Biochemist: The target is an anti-sigma factor antagonist from an unclassified Acidobacteriota bacterium: MAQPRLELEKLAGSDGDRLILGLKGPLSVETVPNFIQTVRPERAAHLILEMSGVSFLDSAGVGALVQLFVHRRNKGQTFALAGLTHQGSAIIQVAGLRKLFPTYASSEEALASGNH

The starting binder is a nanobody, numbered sequentially: QVQLQESGGGLVQAGGSLRLSCAASGTGFTIIVMGWYRQAPGKEREFVAAIGINGSIDYADSVKGRFTISRDNAKNTVYLQMNSLKPEDTAVYYCAVKALNTNTYSIYDYWGQGTQVTVSS

Predicted complex (target, then binder):
């Protein structure tokens, strides 16, 4: 059987201060370790995760997003989510975390909002 | 494990005020969200207010403008200032926290034992 894969891609709109990463695939217990290893070292002042390609989000995935949020907050860096699917939004709301993250309907909307 | 110590409940006349406190203690966790829920007899437990580590605040519509939540991050303590209390606010109030394990990606919910608030006419 093939292992679950999560792919990350630098998207248009990124620059020296801002990084937009598109995620494709599941963000879950199997993919979280590699996700964290890839994203946590990022030094961009502003990070936006484009989540429309996230096919599945479980509690481990939510925990990884929270860990990245806390990590970047401690370094004075921003962290936002864009394009959450209905499933992704629902699990974050059920977890009681809907107000913790800046979230946007799209990466374009997140860019228009500036450095909030 | 996170342990929660609640205080501040009691009896008060309608229009009065109470201040609830809940202190969280423990190691190996970062407390991400602290909040309050309440349960009146014969009703389901309902959300009252929450405050995130980043200062974000959320209130139930029924308490907006009357209740104020705050937290002291150094003490890992959340407060609920309850003003203009009504008989409808009578309930057991529960402190609840969401804690991120520092070594894993797991978020755990911890609940206090509850404190009774009774508002008389």
């Amino acid at each position: 059987m093939a292992q679950p894969r999560l792919e990350l891609e630098k998207l248009a709109g990124s620059d020296g201060d801002r990084l937009i990463l598109g995620l494709k695939g599941p963000l879950s217990v199997e993919t979280v370790p590699n996700f964290i290893q890839t994203v946590r070292p990022e030094r961009a002042a502003h990070l936006i995760l484009e989540m429309s390609g996230v096919s599945f989000l479980d509690s481990a995935g939510v925990g990884a997003l929270v860990q990245l949020f806390v990590h970047r907050r401690n370094k004075g860096q921003t962290f936002a989510l864009a394009g959450l699917t209905h499933q992704g939004s629902a699990i974050i709301q059920v977890a009681g975390l809907r107000k913790l993250f800046p979230t946007y309907a799209s990466s374009e909307e997140a860019l228009a909002s500036g450095n909030h | 494990q996170v342990q929660l110590q609640e205080s501040g409940g009691g009896l008060v006349q309608a229009g009065g005020s109470l201040r609830l406190s809940c202190a969280a203690s423990g190691t190996g966790f970062t407390i991400i969200v602290m909040g309050w829920y309440r349960q009146a007899p014969g009703k389901e437990r309902e959300f009252v207010a929450a405050i995130g580590i980043n200062g974000s605040i959320d209130y139930a519509d029924s308490v907006k403008g009357r209740f104020t939540i705050s937290r002291d991050n150094a003490k890992n303590t959340v407060y609920l200032q309850m003003n203009s209390l009504k008989p409808e606010d009578t309930a057991v109030y529960y402190c609840a926290v969401k804690a991120l394990n520092t070594n894993t990606y797991s978020i755990y919910d911890y609940w206090g034992q509850g404190t009774q608030v009774t508002v008389s006419s």

Where do they meet?

Structural biologist: On a helical face including target V32, I36, G63, V66, Q67 and V70, and a loop around G96 to L100. All structures and effects here are computed, by comparing predicted interfaces, rather than measured. Substitutions are always the binder's, and the residues they touch are the target's.

Biochemist: Binder D58 forms salt bridges with R98 and K99, binder K98 hydrogen-bonds to A95's backbone, and I107 lies against G63 and V66. True or false: D58N, K98S and I107K would cost predicted binding.

Structural biologist: True, heavily, and no reliable pose remains. Losing the salt bridges and putting charge against a nonpolar patch could both hurt.

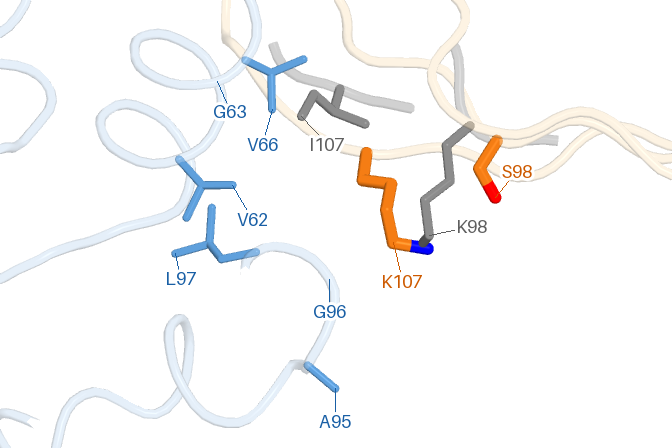
I107K and K98S near target G63, V66 and A95, with old side chains gray, new ones orange and target residues blue. Only one of the repeated predictions is pictured each time, with dashes for its possible hydrogen bonds; the text follows the consensus of the predictions, so the two can differ.

Biochemist: Binder N54 touches F69 and hydrogen-bonds to target L100's backbone. Binder L100 meets V66 and Q67, while Y105 covers V32, I36, G63 and Q67. Would N54G, L100I and Y105L change binding?

Structural biologist: Yes, it is predicted to weaken, with the pose uncertain. Glycine lacks asparagine's amide, and leucine may cover less helix than tyrosine.

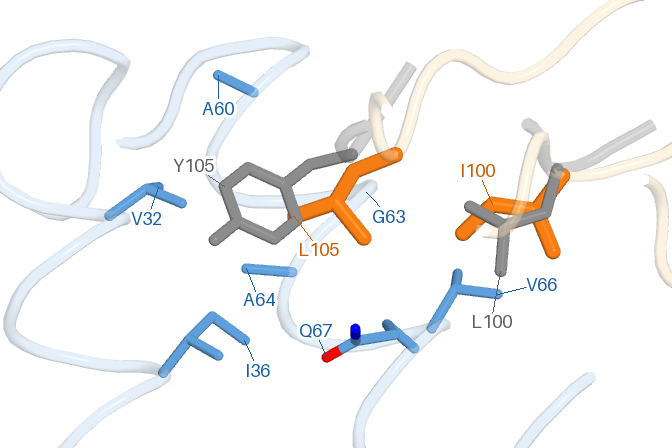
Y105L and L100I beside target V32, I36, V66 and Q67.

Biochemist: What is expected of S56F with K98T? Binder S56 hydrogen-bonds to K99's backbone, and K98 to A95's.

Structural biologist: Likely much impaired, without a dependable pose. Phenylalanine cannot make serine's bond, and threonine may fall short of A95.

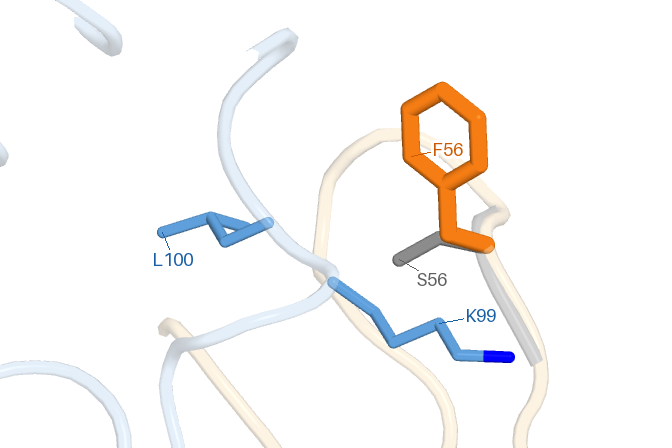
S56F, overlaid on the earlier pose, near target K99 and L100.

Biochemist: Binder I53 contacts R73, partly through a backbone hydrogen bond, and D58 pairs with R98 and K99. Which binds more tightly, the I53A, D58L variant or the working design?

Structural biologist: The working design, by a wide predicted margin. The variant has no settled placement, perhaps because alanine offers less surface and leucine cannot pair with charges.

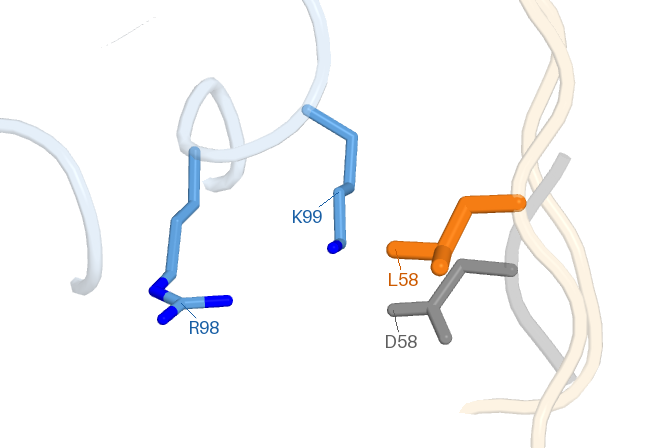
D58L beside target R98 and K99.

Biochemist: True or false: N54R, Y105D and I107P would cost binding. They replace the binder's contact with F69 and two residues lying over G63.

Structural biologist: True, the predicted loss is large and the pose unresolved. Aspartate seems ill suited to that largely nonpolar surface, and proline may distort CDR3.

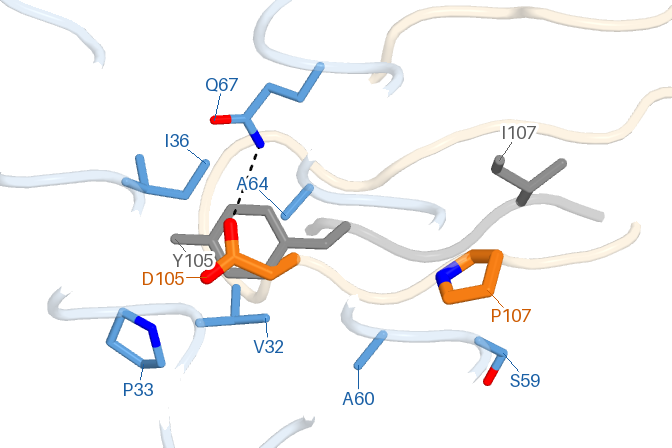
Y105D and I107P near target V32, I36, A60 and Q67.

Biochemist: Would V33A, L100P and Y105F make a difference? Binder V33 grazes L97, while binder L100 and Y105 both rest against Q67.

Structural biologist: Yes, modelled binding is far weaker, with no trustworthy pose. Proline could bend the loop, so we cannot blame tyrosine's missing hydroxyl in particular.

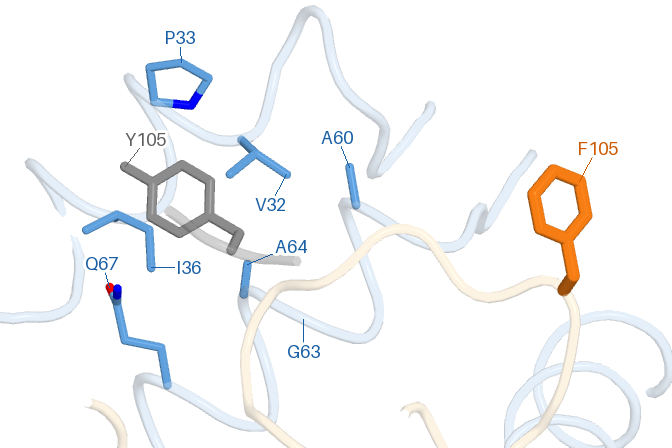
Y105F, overlaid on the earlier pose, near target V32, I36 and Q67.

Biochemist: What is the outlook for T30I, G52L and S56V? Binder T30 and G52 have no consistent partners, and S56 bonds to K99's backbone.

Structural biologist: Likely improved, so this becomes the working design. Binder L52 meets target K99 and L100, V56 leans on K99, and I30 brushes V70. Binder N54 also settles against target L100. The added nonpolar contact plausibly outweighs losing serine's hydrogen bond and the salt bridge from binder D58 to R98.

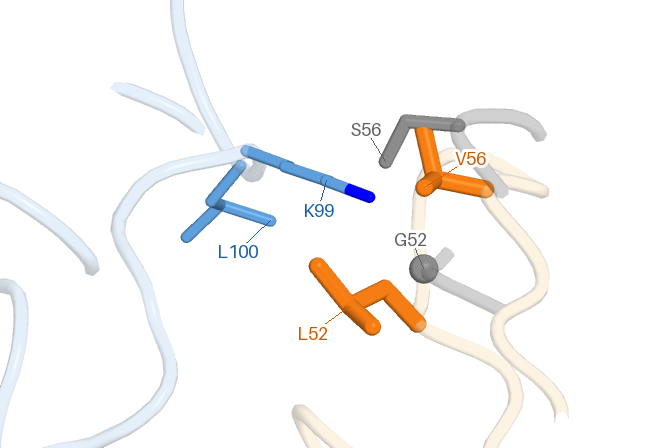
S56V and G52L beside target K99 and L100.

Biochemist: Binder I107 now touches just G63, while N103 and S106 make no lasting contact. How does the N103S, S106G, I107F variant compare with the working design?

Structural biologist: They look equivalent in the predictions, and the working design stays. F107 reaches V62, G63, V66 and L97, but the binder's hydrogen bonds to R73 and A95 disappear, possibly offsetting that. S103 and G106 stay clear of the target.

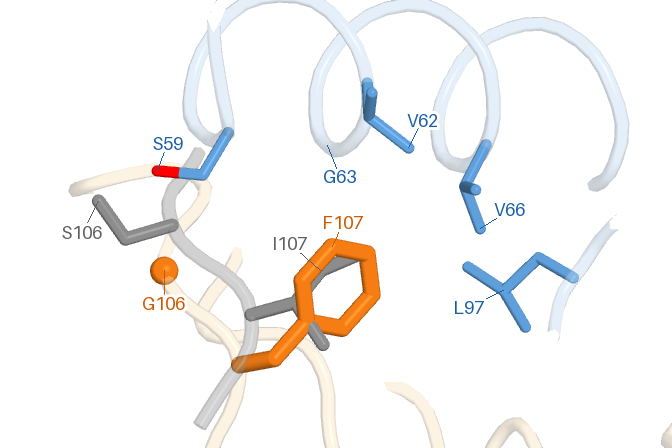
I107F and S106G near target V62, G63, V66 and L97.

Biochemist: Binder I53 bonds to R73 through its backbone, D58 now only skims K99, and Y105 spans V32 to Q67. True or false: I53D, D58E and Y105N would cost binding.

Structural biologist: True, predicted binding falls sharply and no pose is convincing. Trading two large side chains for small polar ones probably sacrifices packing.

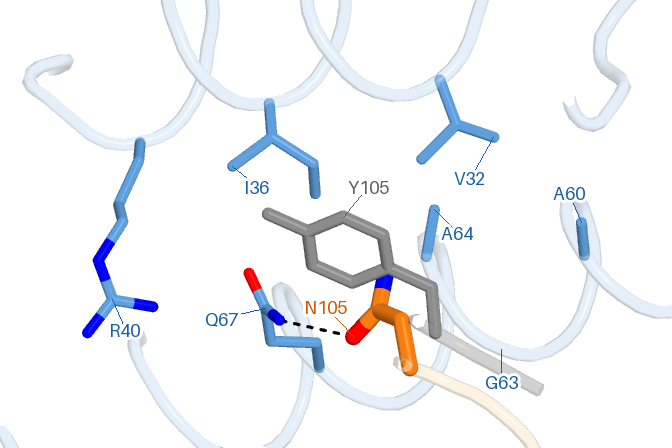
Y105N near target V32, I36, G63 and Q67.

Biochemist: Would I32T, L52I and K98T alter things? Binder I32 touches target V66 and L100, L52 touches target K99 and L100, and K98 bonds to A95.

Structural biologist: Yes, expect much weaker binding, with the pose in doubt. Threonine is smaller and more polar than isoleucine, and branching nearer the backbone at 52 may fit poorly.

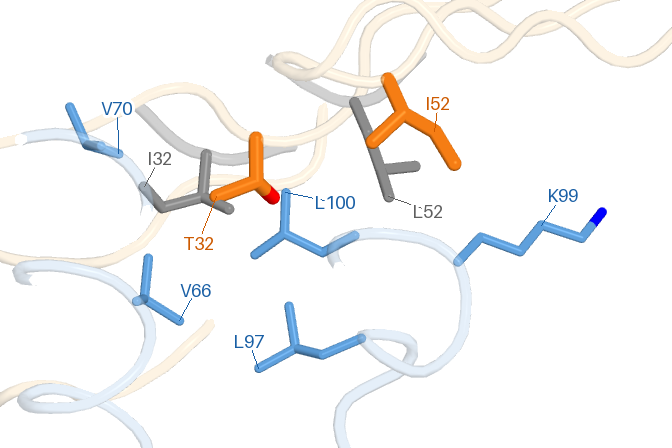
L52I and I32T near target V66, K99 and L100.

Biochemist: Give me the forecast for I32N, I53L and I107T. The binder's isoleucines there contact V66, R73 and G63, respectively.

Structural biologist: Likely severely impaired, and the variant cannot be placed reliably. Polar groups at 32 and 107 would face mostly nonpolar surface, a possible cause.

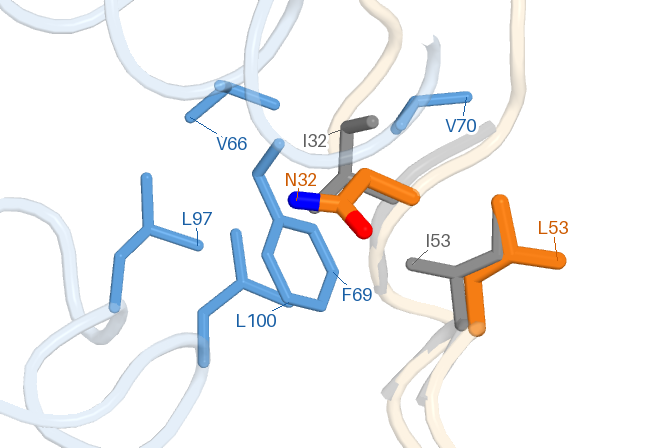
I53L and I32N, overlaid on the earlier pose, near target V66, F69 and V70.

Biochemist: Binder I107 sits on G63, and D109 has no regular partner. Which binds more tightly, the I107F, D109F variant or the working design?

Structural biologist: The variant, as modelled, and both substitutions carry forward. F107 again covers V62, G63, V66 and L97. This time the bond to A95 survives, and binder T102 gains a backbone hydrogen bond to Q67. The ring plausibly fills space better, but F109, though it makes no stable contact, may contribute too.

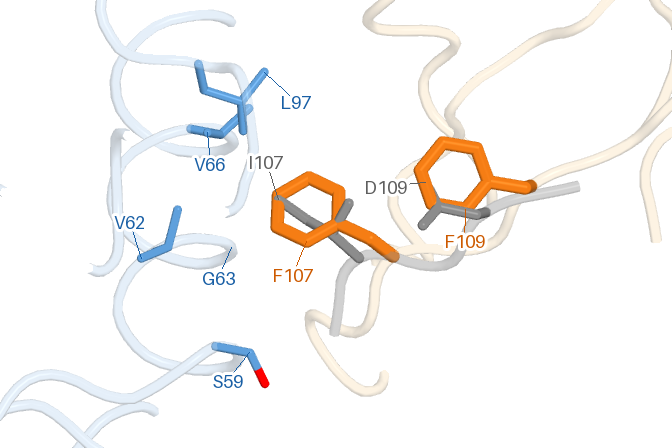
I107F and D109F, with target V62, G63, V66 and L97.

Biochemist: True or false: I30V, L52V and K98R would cost binding. Those binder positions currently meet target V70, L100 and A95, respectively.

Structural biologist: True, a large predicted loss, leaving no credible pose. The valines may be too short, and arginine may not reproduce lysine's bonding geometry despite keeping its charge.

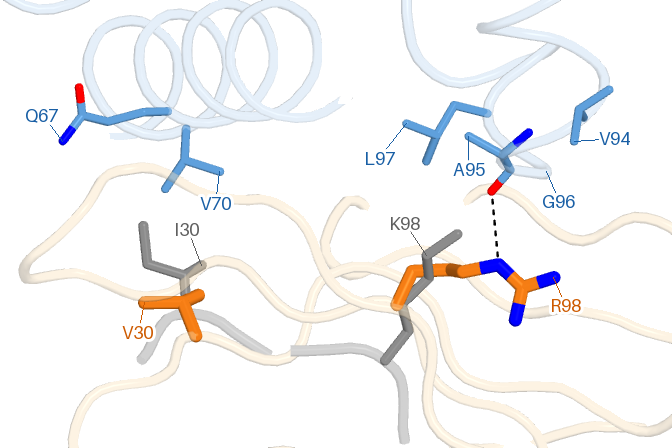
K98R and I30V near target V70, A95 and G96.

Biochemist: Would V33W with Y105S bind any differently? Binder V33 still only grazes L97, and Y105 covers V32, I36, A60, G63 and Q67.

Structural biologist: Yes, more weakly in the prediction. S105 keeps G63 and hydrogen-bonds to Q67, but gives up V32, I36 and A60, while W33 finds no steady partner. The new bond apparently cannot make up for the lost coverage.

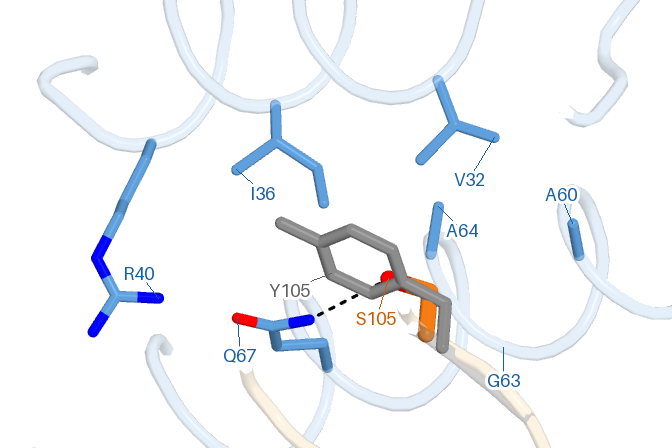
Y105S near target V32, I36, G63 and Q67.

Biochemist: What should we expect from L52Y and V56L? Binder L52 rests on target L100, and V56 on K99.

Structural biologist: Likely impaired. Y52 leaves target L100 and hydrogen-bonds to G96's backbone, L56 stays on K99, and binder D58 forms a salt bridge with K99. Those polar gains may be worth less than leucine's fit at 52.

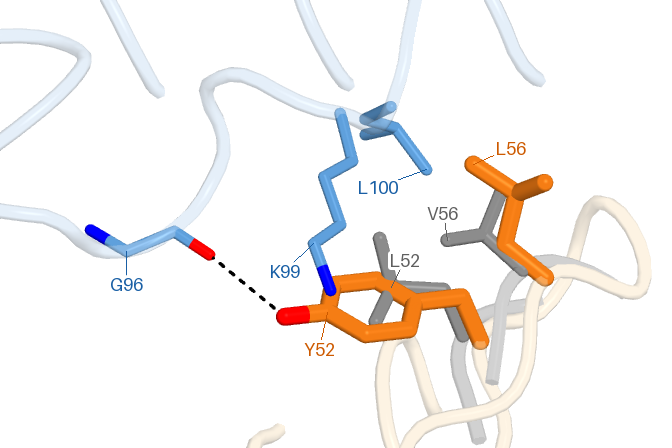
L52Y and V56L near target G96, K99 and L100.

Biochemist: Binder I31 and S106 have no persistent contacts, and V33 just reaches L97. Compare the I31F, V33I, S106G variant with the working design.

Structural biologist: The variant is predicted to bind more tightly, and is kept. I33 now sits properly against L97, presumably through its extra carbon. F31 and G106 remain without steady partners, so contacts cannot explain any part they play.

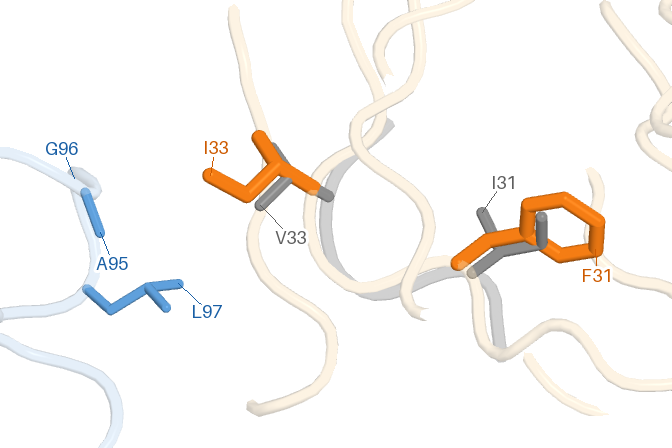
V33I and I31F, with target A95, G96 and L97.

Biochemist: Which design comes out best overall?

Structural biologist: That one, carrying T30I, I31F, V33I, G52L, S56V, S106G, I107F and D109F. Its interface is confidently modelled, and its predicted binding far exceeds the start's. The sequence is: QVQLQESGGGLVQAGGSLRLSCAASGTGFIFIIMGWYRQAPGKEREFVAAILINGVIDYADSVKGRFTISRDNAKNTVYLQMNSLKPEDTAVYYCAVKALNTNTYGFYFYWGQGTQVTVSS

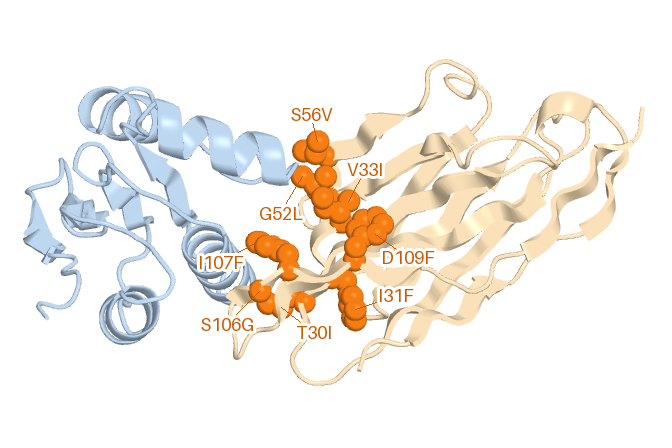
The final complex, with the target pale blue, the binder pale orange and side chains differing from the start as orange spheres.

Biochemist: So what does this target want?

Structural biologist: The predictions favor broad nonpolar coverage. On the helices, that means binder Y105 across V32, I36 and A60, F107 over V62, G63 and V66, and binder L100 against V66 and Q67. Binder I32 adds to V66, while I30 and I53 meet V70. Along the target loop, they favor aliphatic side chains: binder I33 on L97, L52 on target L100 and V56 on K99.

Hydrogen bonds complete the fit, from binder N54 to the backbone of target K99 and L100, binder K98 to A95's backbone, and binder T102's backbone to Q67.

The predictions disfavor variants with small or polar residues at binder 32, 105 or 107, proline in CDR3, or replacements for binder K98 or L52. Since substitutions always came in groups, each single-position preference remains an inference.